Side-chain edits to a minibinder against bacterial ribosomal protein uS8

The surface that the binder covers on uS8, a protein of the bacterial small ribosomal subunit, consists mostly of loops, with a few residues from strands and a short helical stretch. The binder is a helical miniprotein of 63 residues.

Target sequence: MENSIIDLVIRIKNGYMAKKEIIESPHSKYKEAILKKLMNLKFIESYSVKGKIKKNIIINLSYEEGNPAITDVKIFSKPGMRLYISYKNLKPVLSGFGYSVLSTSKGIMTDREAKKAKLGGELLFSFW

Starting binder sequence: QEPYSPEELEDNFEDMLEDAAEERAAGDSVSDIREDFEGFVESSPIYRRFLPRLREELAKLEQ

The two are predicted to dock like this:
Amino acid sequence: MENSIIDLVIRIKNGYMAKKEIIESPHSKYKEAILKKLMNLKFIESYSVKGKIKKNIIINLSYEEGNPAITDVKIFSKPGMRLYISYKNLKPVLSGFGYSVLSTSKGIMTDREAKKAKLGGELLFSFW
Amino acid sequence: QEPYSPEELEDNFEDMLEDAAEERAAGDSVSDIREDFEGFVESSPIYRRFLPRLREELAKLEQ
């Protein structure tokens, strides 16, 4: 589960660093939940699912005047080291310009959503 | 860096226990809380040794 998410996040980072318009990742519903959050926050332009048996997610990266929507990411949860964080210990990323993404009992949430809901969870990654 | 000092991991686990107690106080059932927190701890190697303590503390919330 975490390995799949780490792979997705790294592909997005590398895609932006290489100035790609489109990247791909093997499909999972967990990845879709994360991509939906990123799309709603305007950190990717869109995504779509293609294939029937071996599905892939096609991700359209977002640029503003040539600038990537995501500058960098920091991964927290790794194989063998899934990190819990209480909502009380969530700190703004880049003084509020970035986000952290958590897996909570009520689904994938940003740090702001988790703080409002008073829910801790697994800290997956941060981006900005 | 080292993933956690023993002290940092202990503090992190205590924060987890506080969150569980707050969820109980907010009206969540102990059954749901147990499923969520025990499931996470069982599935995570760095926390798995805390499972007996977690079970003990969650039993207190049933009071």

Every structure and every effect described here comes from computational prediction, and none is measured. Each design is made from the incumbent, the best design so far, and is compared with it. Edits always refer to binder residues. The first incumbent is the starting sequence, which the model cannot place on the target with confidence, so its contacts are unknown.

The first design carries I46M, which exchanges a branched hydrophobic side chain in helix 3 for a longer, flexible one. From what the model says, I46M likely has no effect on binding here. The binder's placement stays uncertain, and the edit is not kept.

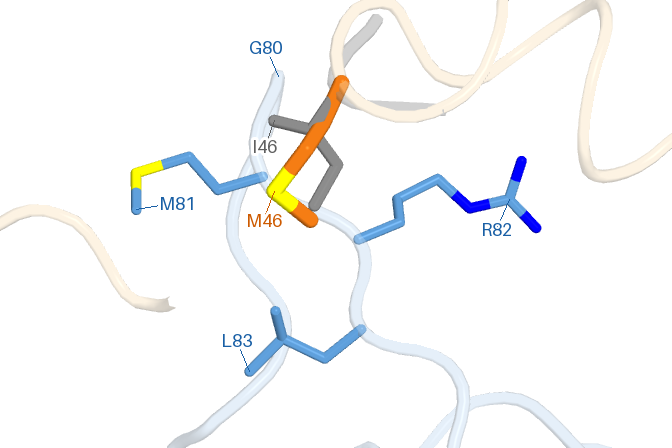
The I46M site, with the old side chain in gray, the new one in orange and target residues G80, M81, R82 and L83 in blue. The close-ups each come from a single predicted structure, whose polar contacts are dashed; some don't hold up in repeat predictions, and the text doesn't count them.

N12R and E18W together replace an amide and an acid in helix 1 with a long cation and a large aromatic ring. This variant's predicted engagement with the target fades. No reliable binding geometry emerges, and the loss cannot be assigned to either edit.

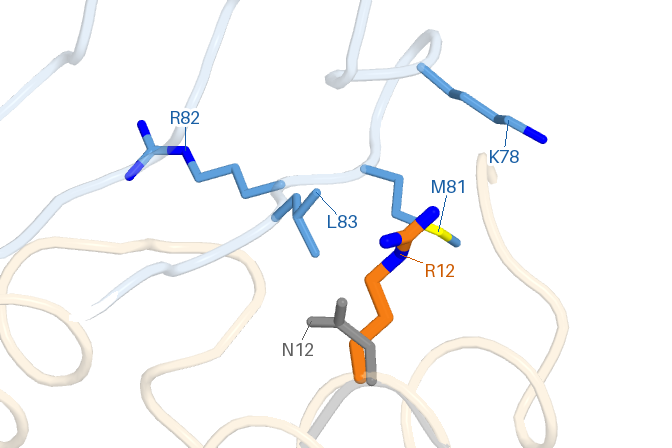
N12R with target residues K78, M81, R82 and L83, the old binder superimposed on the new pose.

At the same two positions, N12L and E18D substitute a hydrophobic side chain for the amide and shorten the acid. Once both are in the sequence, affinity is expected to be lower. There are again no dependable contacts to explain the result, and the starting sequence remains the incumbent.

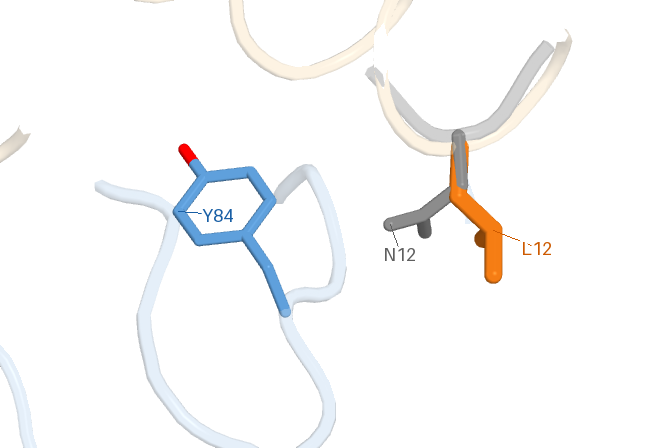
N12L shown with target residue Y84.

Y4L replaces the tyrosine in the binder's N-terminal loop with a smaller, aliphatic residue. With the binder modified in this way, its computed affinity holds steady. The model still finds no convincing position for the binder, and the edit is not adopted.

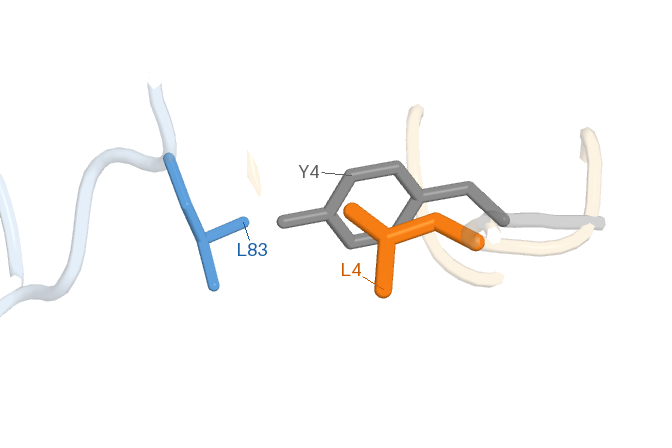
Y4L shown with target residue L83.

D19G and D36R remove two acids, leaving a glycine in helix 1 and an arginine in helix 2. Following these edits, the modelled complex is less stable. Its geometry is unresolved. Glycine tends to destabilize helices, which may contribute, but the two effects cannot be separated.

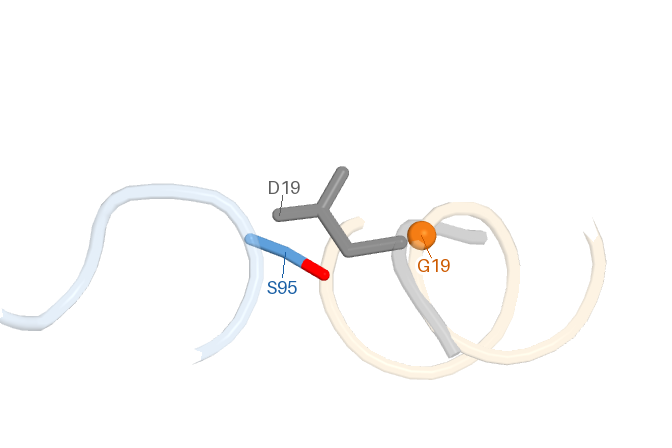
D19G with target residue S95, the old binder superimposed on the new pose.

E22M replaces an acid in helix 1 with methionine, while Y47F removes a hydroxyl group from helix 3. According to the model, the pair likely diminishes binding. Both edits remove polar groups, but without a trustworthy structure the cause stays open.

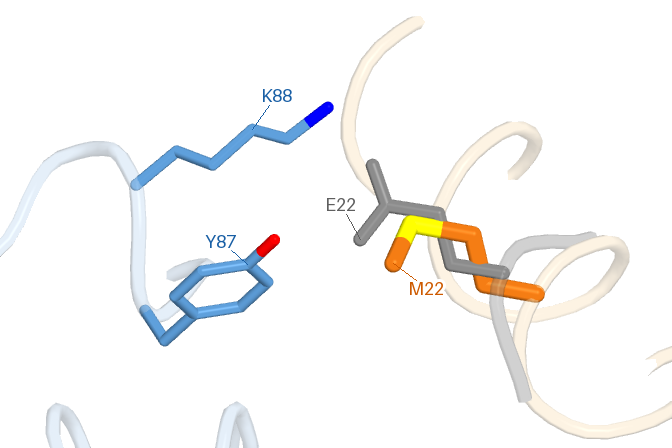
E22M shown with target residues Y87 and K88.

Y4F keeps the aromatic ring in the N-terminal loop and deletes only its hydroxyl. The Y4F variant's engagement with the target is predicted to weaken. Its placement is uncertain, so contacts do not explain why phenylalanine does worse here when leucine is tolerated.

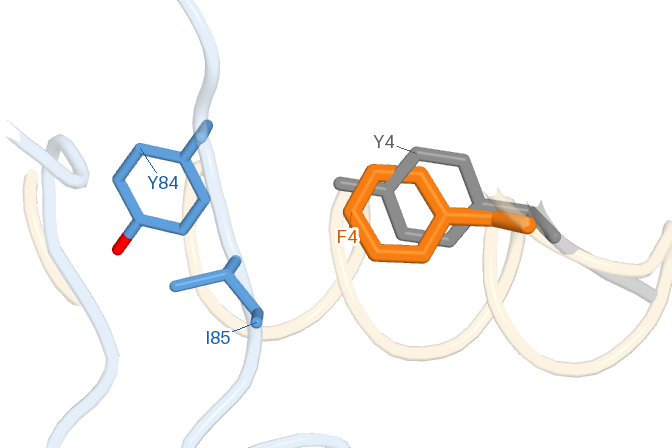
Y4F with target residues Y84 and I85, the old binder superimposed on the new pose.

F40A cuts an aromatic side chain in helix 2 back to a methyl group. With F40A in the sequence, predicted affinity is lower. The lost nonpolar bulk could matter to either the binder's fold or its interface, and the complex is too poorly defined to distinguish the two.

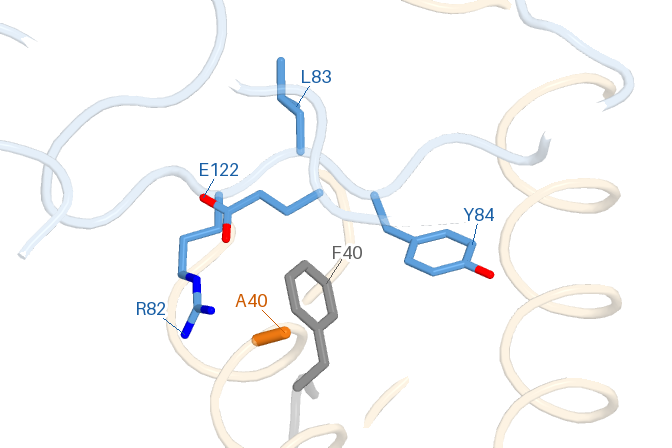
F40A shown with target residues R82, L83, Y84 and E122.

P45V replaces a proline in helix 3 with valine. The modified binder's computed affinity stays about level. The backbone of V45 forms a hydrogen bond with the backbone of target G80. Valine has the backbone NH that proline lacks, which may allow this bond, but no clear benefit follows and the edit is dropped.

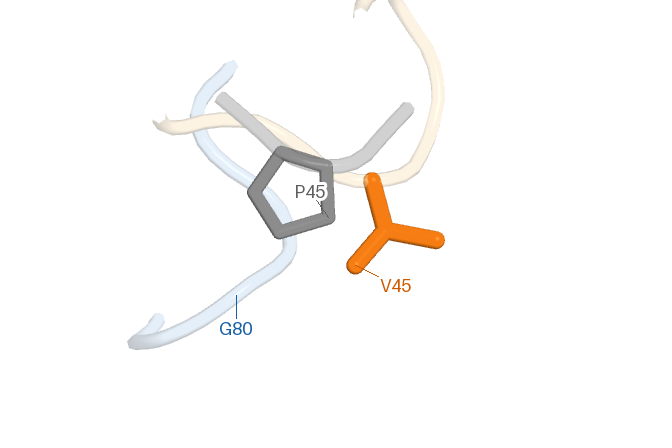
P45V shown with target residue G80.

D19E and E23Q lengthen one acid in helix 1 and neutralize another a turn away. After these edits, the complex is predicted to be less stable. Neither new residue has contacts that can be trusted, so the cause is unknown. The starting sequence is still the incumbent.

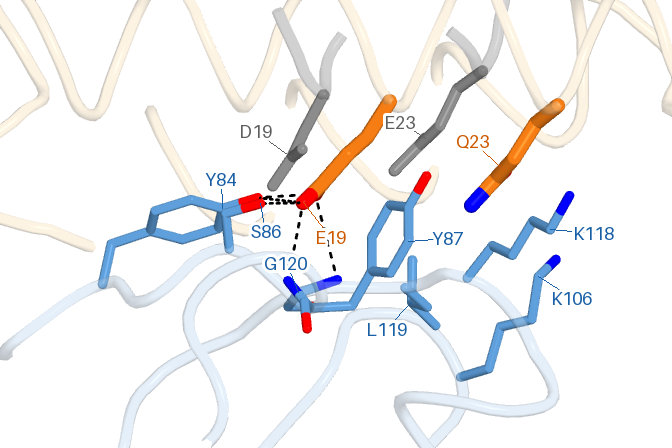
D19E and E23Q shown with target residues Y84, S86, Y87, K106, K118, L119 and G120.

The next design combines the loop edit Y4L with D36F, which turns an acid in helix 2 into an aromatic residue. From what the model says, the pair likely enhances binding by a large margin. The binder now has a defined position, with L4 resting against target L83 and F36 lying against target S103, T104, S105 and G121. These small target residues plausibly leave a shallow surface that a flat ring can cover, whereas aspartate would pay a penalty for shedding water there. Since Y4L alone is neutral, D36F appears to make the difference, although it may have help from L4. Both edits are carried forward in the new incumbent.

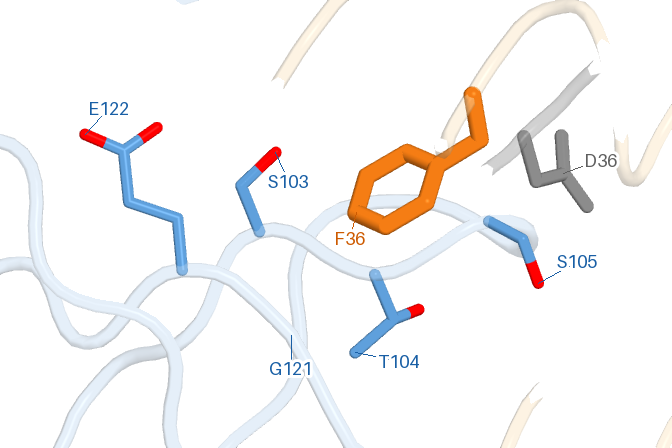
D36F shown with target residues S103, T104, S105, G121 and E122.

D28Q alters a binder loop residue that forms a salt bridge with target K106. The variant's modelled engagement with the target remains steady. Q28 loses the salt bridge and instead makes a hydrogen bond to target S105, so one polar contact probably compensates for the other. The incumbent keeps D28.

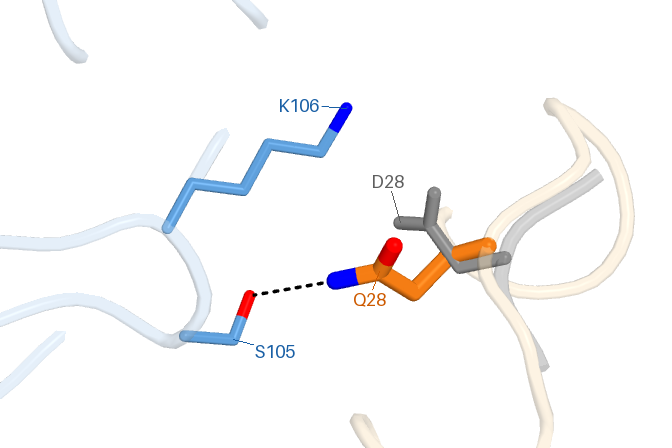
D28Q shown with target residues S105 and K106.

F36T puts a small, branched polar residue in place of the helix 2 ring that covers target S103, T104, S105 and G121. Once F36T is in the sequence, affinity is expected to be far lower. The model can no longer position the binder reliably, even with L4 present. Threonine is probably too small to cover this patch, which supports the view that the phenylalanine anchors the complex. F36 is retained.

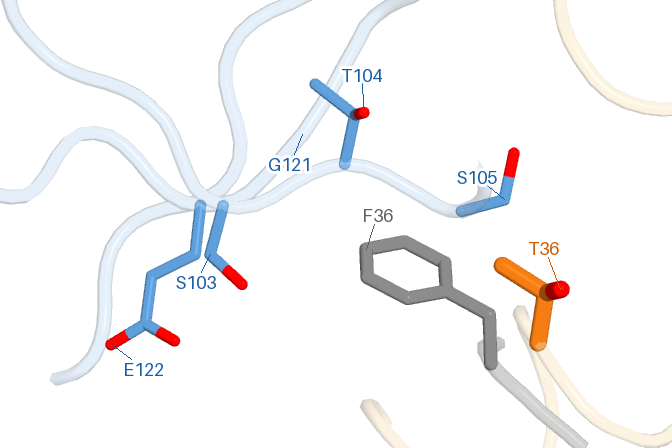
F36T shown with target residues S103, T104, S105, G121 and E122.

E23K reverses the charge of a helix 1 residue that hydrogen bonds to target S105 and leans on target L119. Through this edit, the binder's predicted affinity falls sharply. K23 still bonds to target S105 but loses the L119 contact. Elsewhere, binder D19 parts from target Y87 and binder F36 from target S103, while binder P45 gains contact with target G80. A positive charge may be unfavorable near target K106, and the scattered changes suggest a small shift of the whole binder. The incumbent keeps E23.

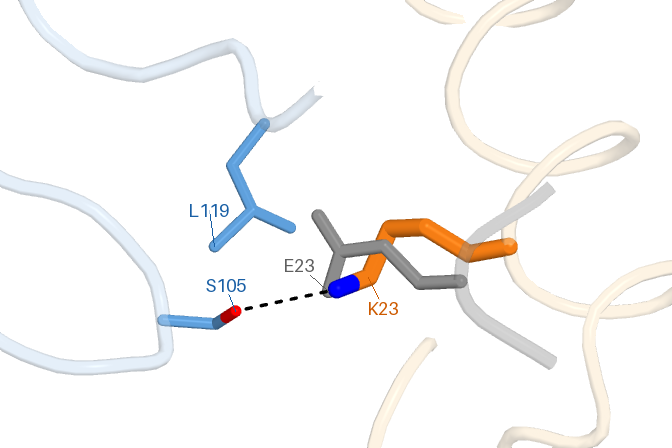
E23K shown with target residues S105 and L119.

D19W replaces a helix 1 aspartate that hydrogen bonds to target Y84 and S86 and fits closely against both, as well as target Y87. Following D19W, the modelled complex is far less stable. The binder no longer has a well-defined position. Tryptophan cannot accept hydrogen bonds as the carboxylate does, and it is probably too large for the space. The earlier losses with glycine and glutamate agree with a need for a short acid, although each came with a second edit. D19 stays.

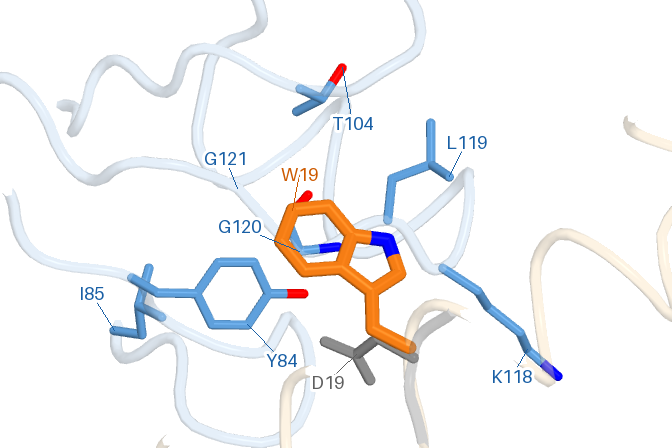
D19W with target residues Y84, I85, T104, K118, L119, G120 and G121, the variant superimposed on the earlier design's pose.

I46M is now made in the incumbent carrying L4 and F36, where the helix 3 isoleucine only grazes target G80, M81 and R82. The model indicates that the edit likely enhances binding. M46 settles against target M81, presumably because its longer, unbranched chain reaches a nonpolar partner that isoleucine hardly meets. The same edit is neutral in the starting sequence, which suggests that the contact helps only once the rest of the binder is seated. This design becomes the incumbent.

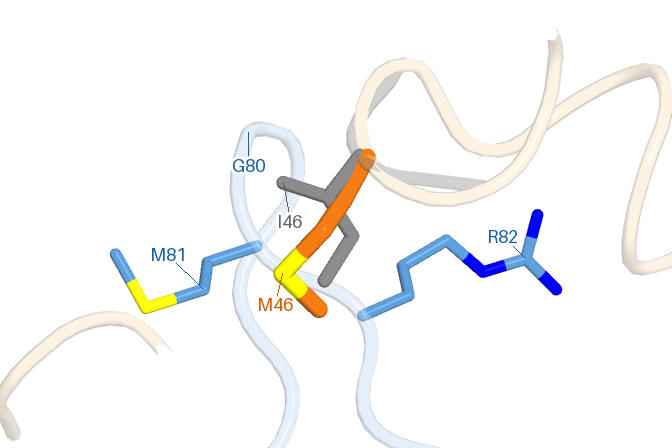
I46M shown with target residues G80, M81 and R82.

Y47R changes the adjacent helix 3 residue, a tyrosine that lies against target Y84 and hydrogen bonds to its backbone. The Y47R variant's predicted engagement with the target fades. R47 makes no consistent contact with the target. Binder P3 also loses target M81, and binder F36 loses target S103 and G121. A new salt bridge from binder D19 to target K88 and new contacts from binder F40 to target L83 and G121 do not make up the difference. The tyrosine's ring and hydroxyl probably help hold the binder in register, consistent with the loss in the earlier pair containing Y47F. The edit is not kept.

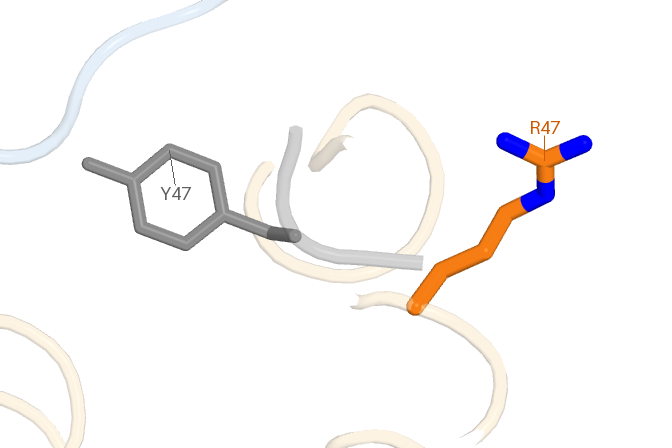
Y47R with the old binder superimposed on the new pose and no target residue near enough to be drawn.

The best design overall carries Y4L, D36F and I46M. It is predicted to bind far better than the starting sequence, and its interface is modelled with confidence.

Final binder sequence: QEPLSPEELEDNFEDMLEDAAEERAAGDSVSDIREFFEGFVESSPMYRRFLPRLREELAKLEQ

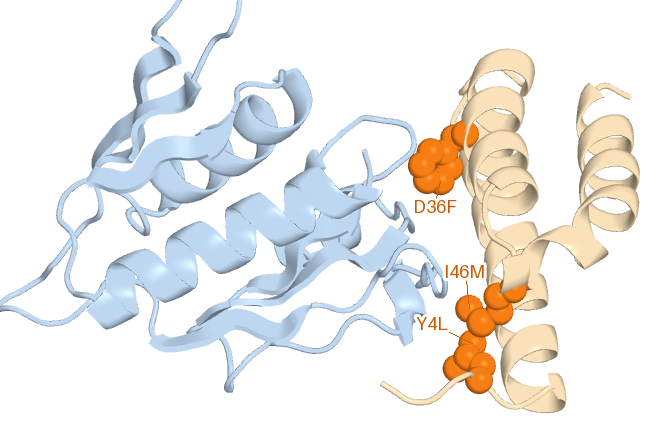
The whole final complex, with the target in pale blue, the binder in pale orange and the side chains that differ from the start as orange spheres.

Against this target, the predictions favor a binder that covers target S103, T104, S105 and G121 with a large nonpolar ring, supplied here by phenylalanine at position 36. They also favor a long, flexible hydrophobic residue at position 46, where methionine joins binder P3 against target M81. Target Y84 is a hub of the modelled interface. Binder M16, F37, F40 and Y47 surround it, and binder N12 and Y47 hydrogen bond to its backbone. Tyrosine is preferred to arginine at position 47, and phenylalanine to alanine at position 40, while the roles of M16 and F37 rest on the structure alone.

Along helix 1, the predictions favor acids. Binder D19 bonds to target Y84 and S86, binder E23 bonds to target S105, and binder E18 and E22 form salt bridges with target K88, though the last two are edited only in pairs with other positions. The binder's loops allow some latitude: position 28 accepts aspartate or glutamine, and leucine at position 4 has no demonstrated benefit of its own. The changes that the predictions most clearly disfavor are a small polar or acidic residue at position 36, a bulky residue at 19, a positive charge at 23, and loss of the aromatic rings at 40 and 47.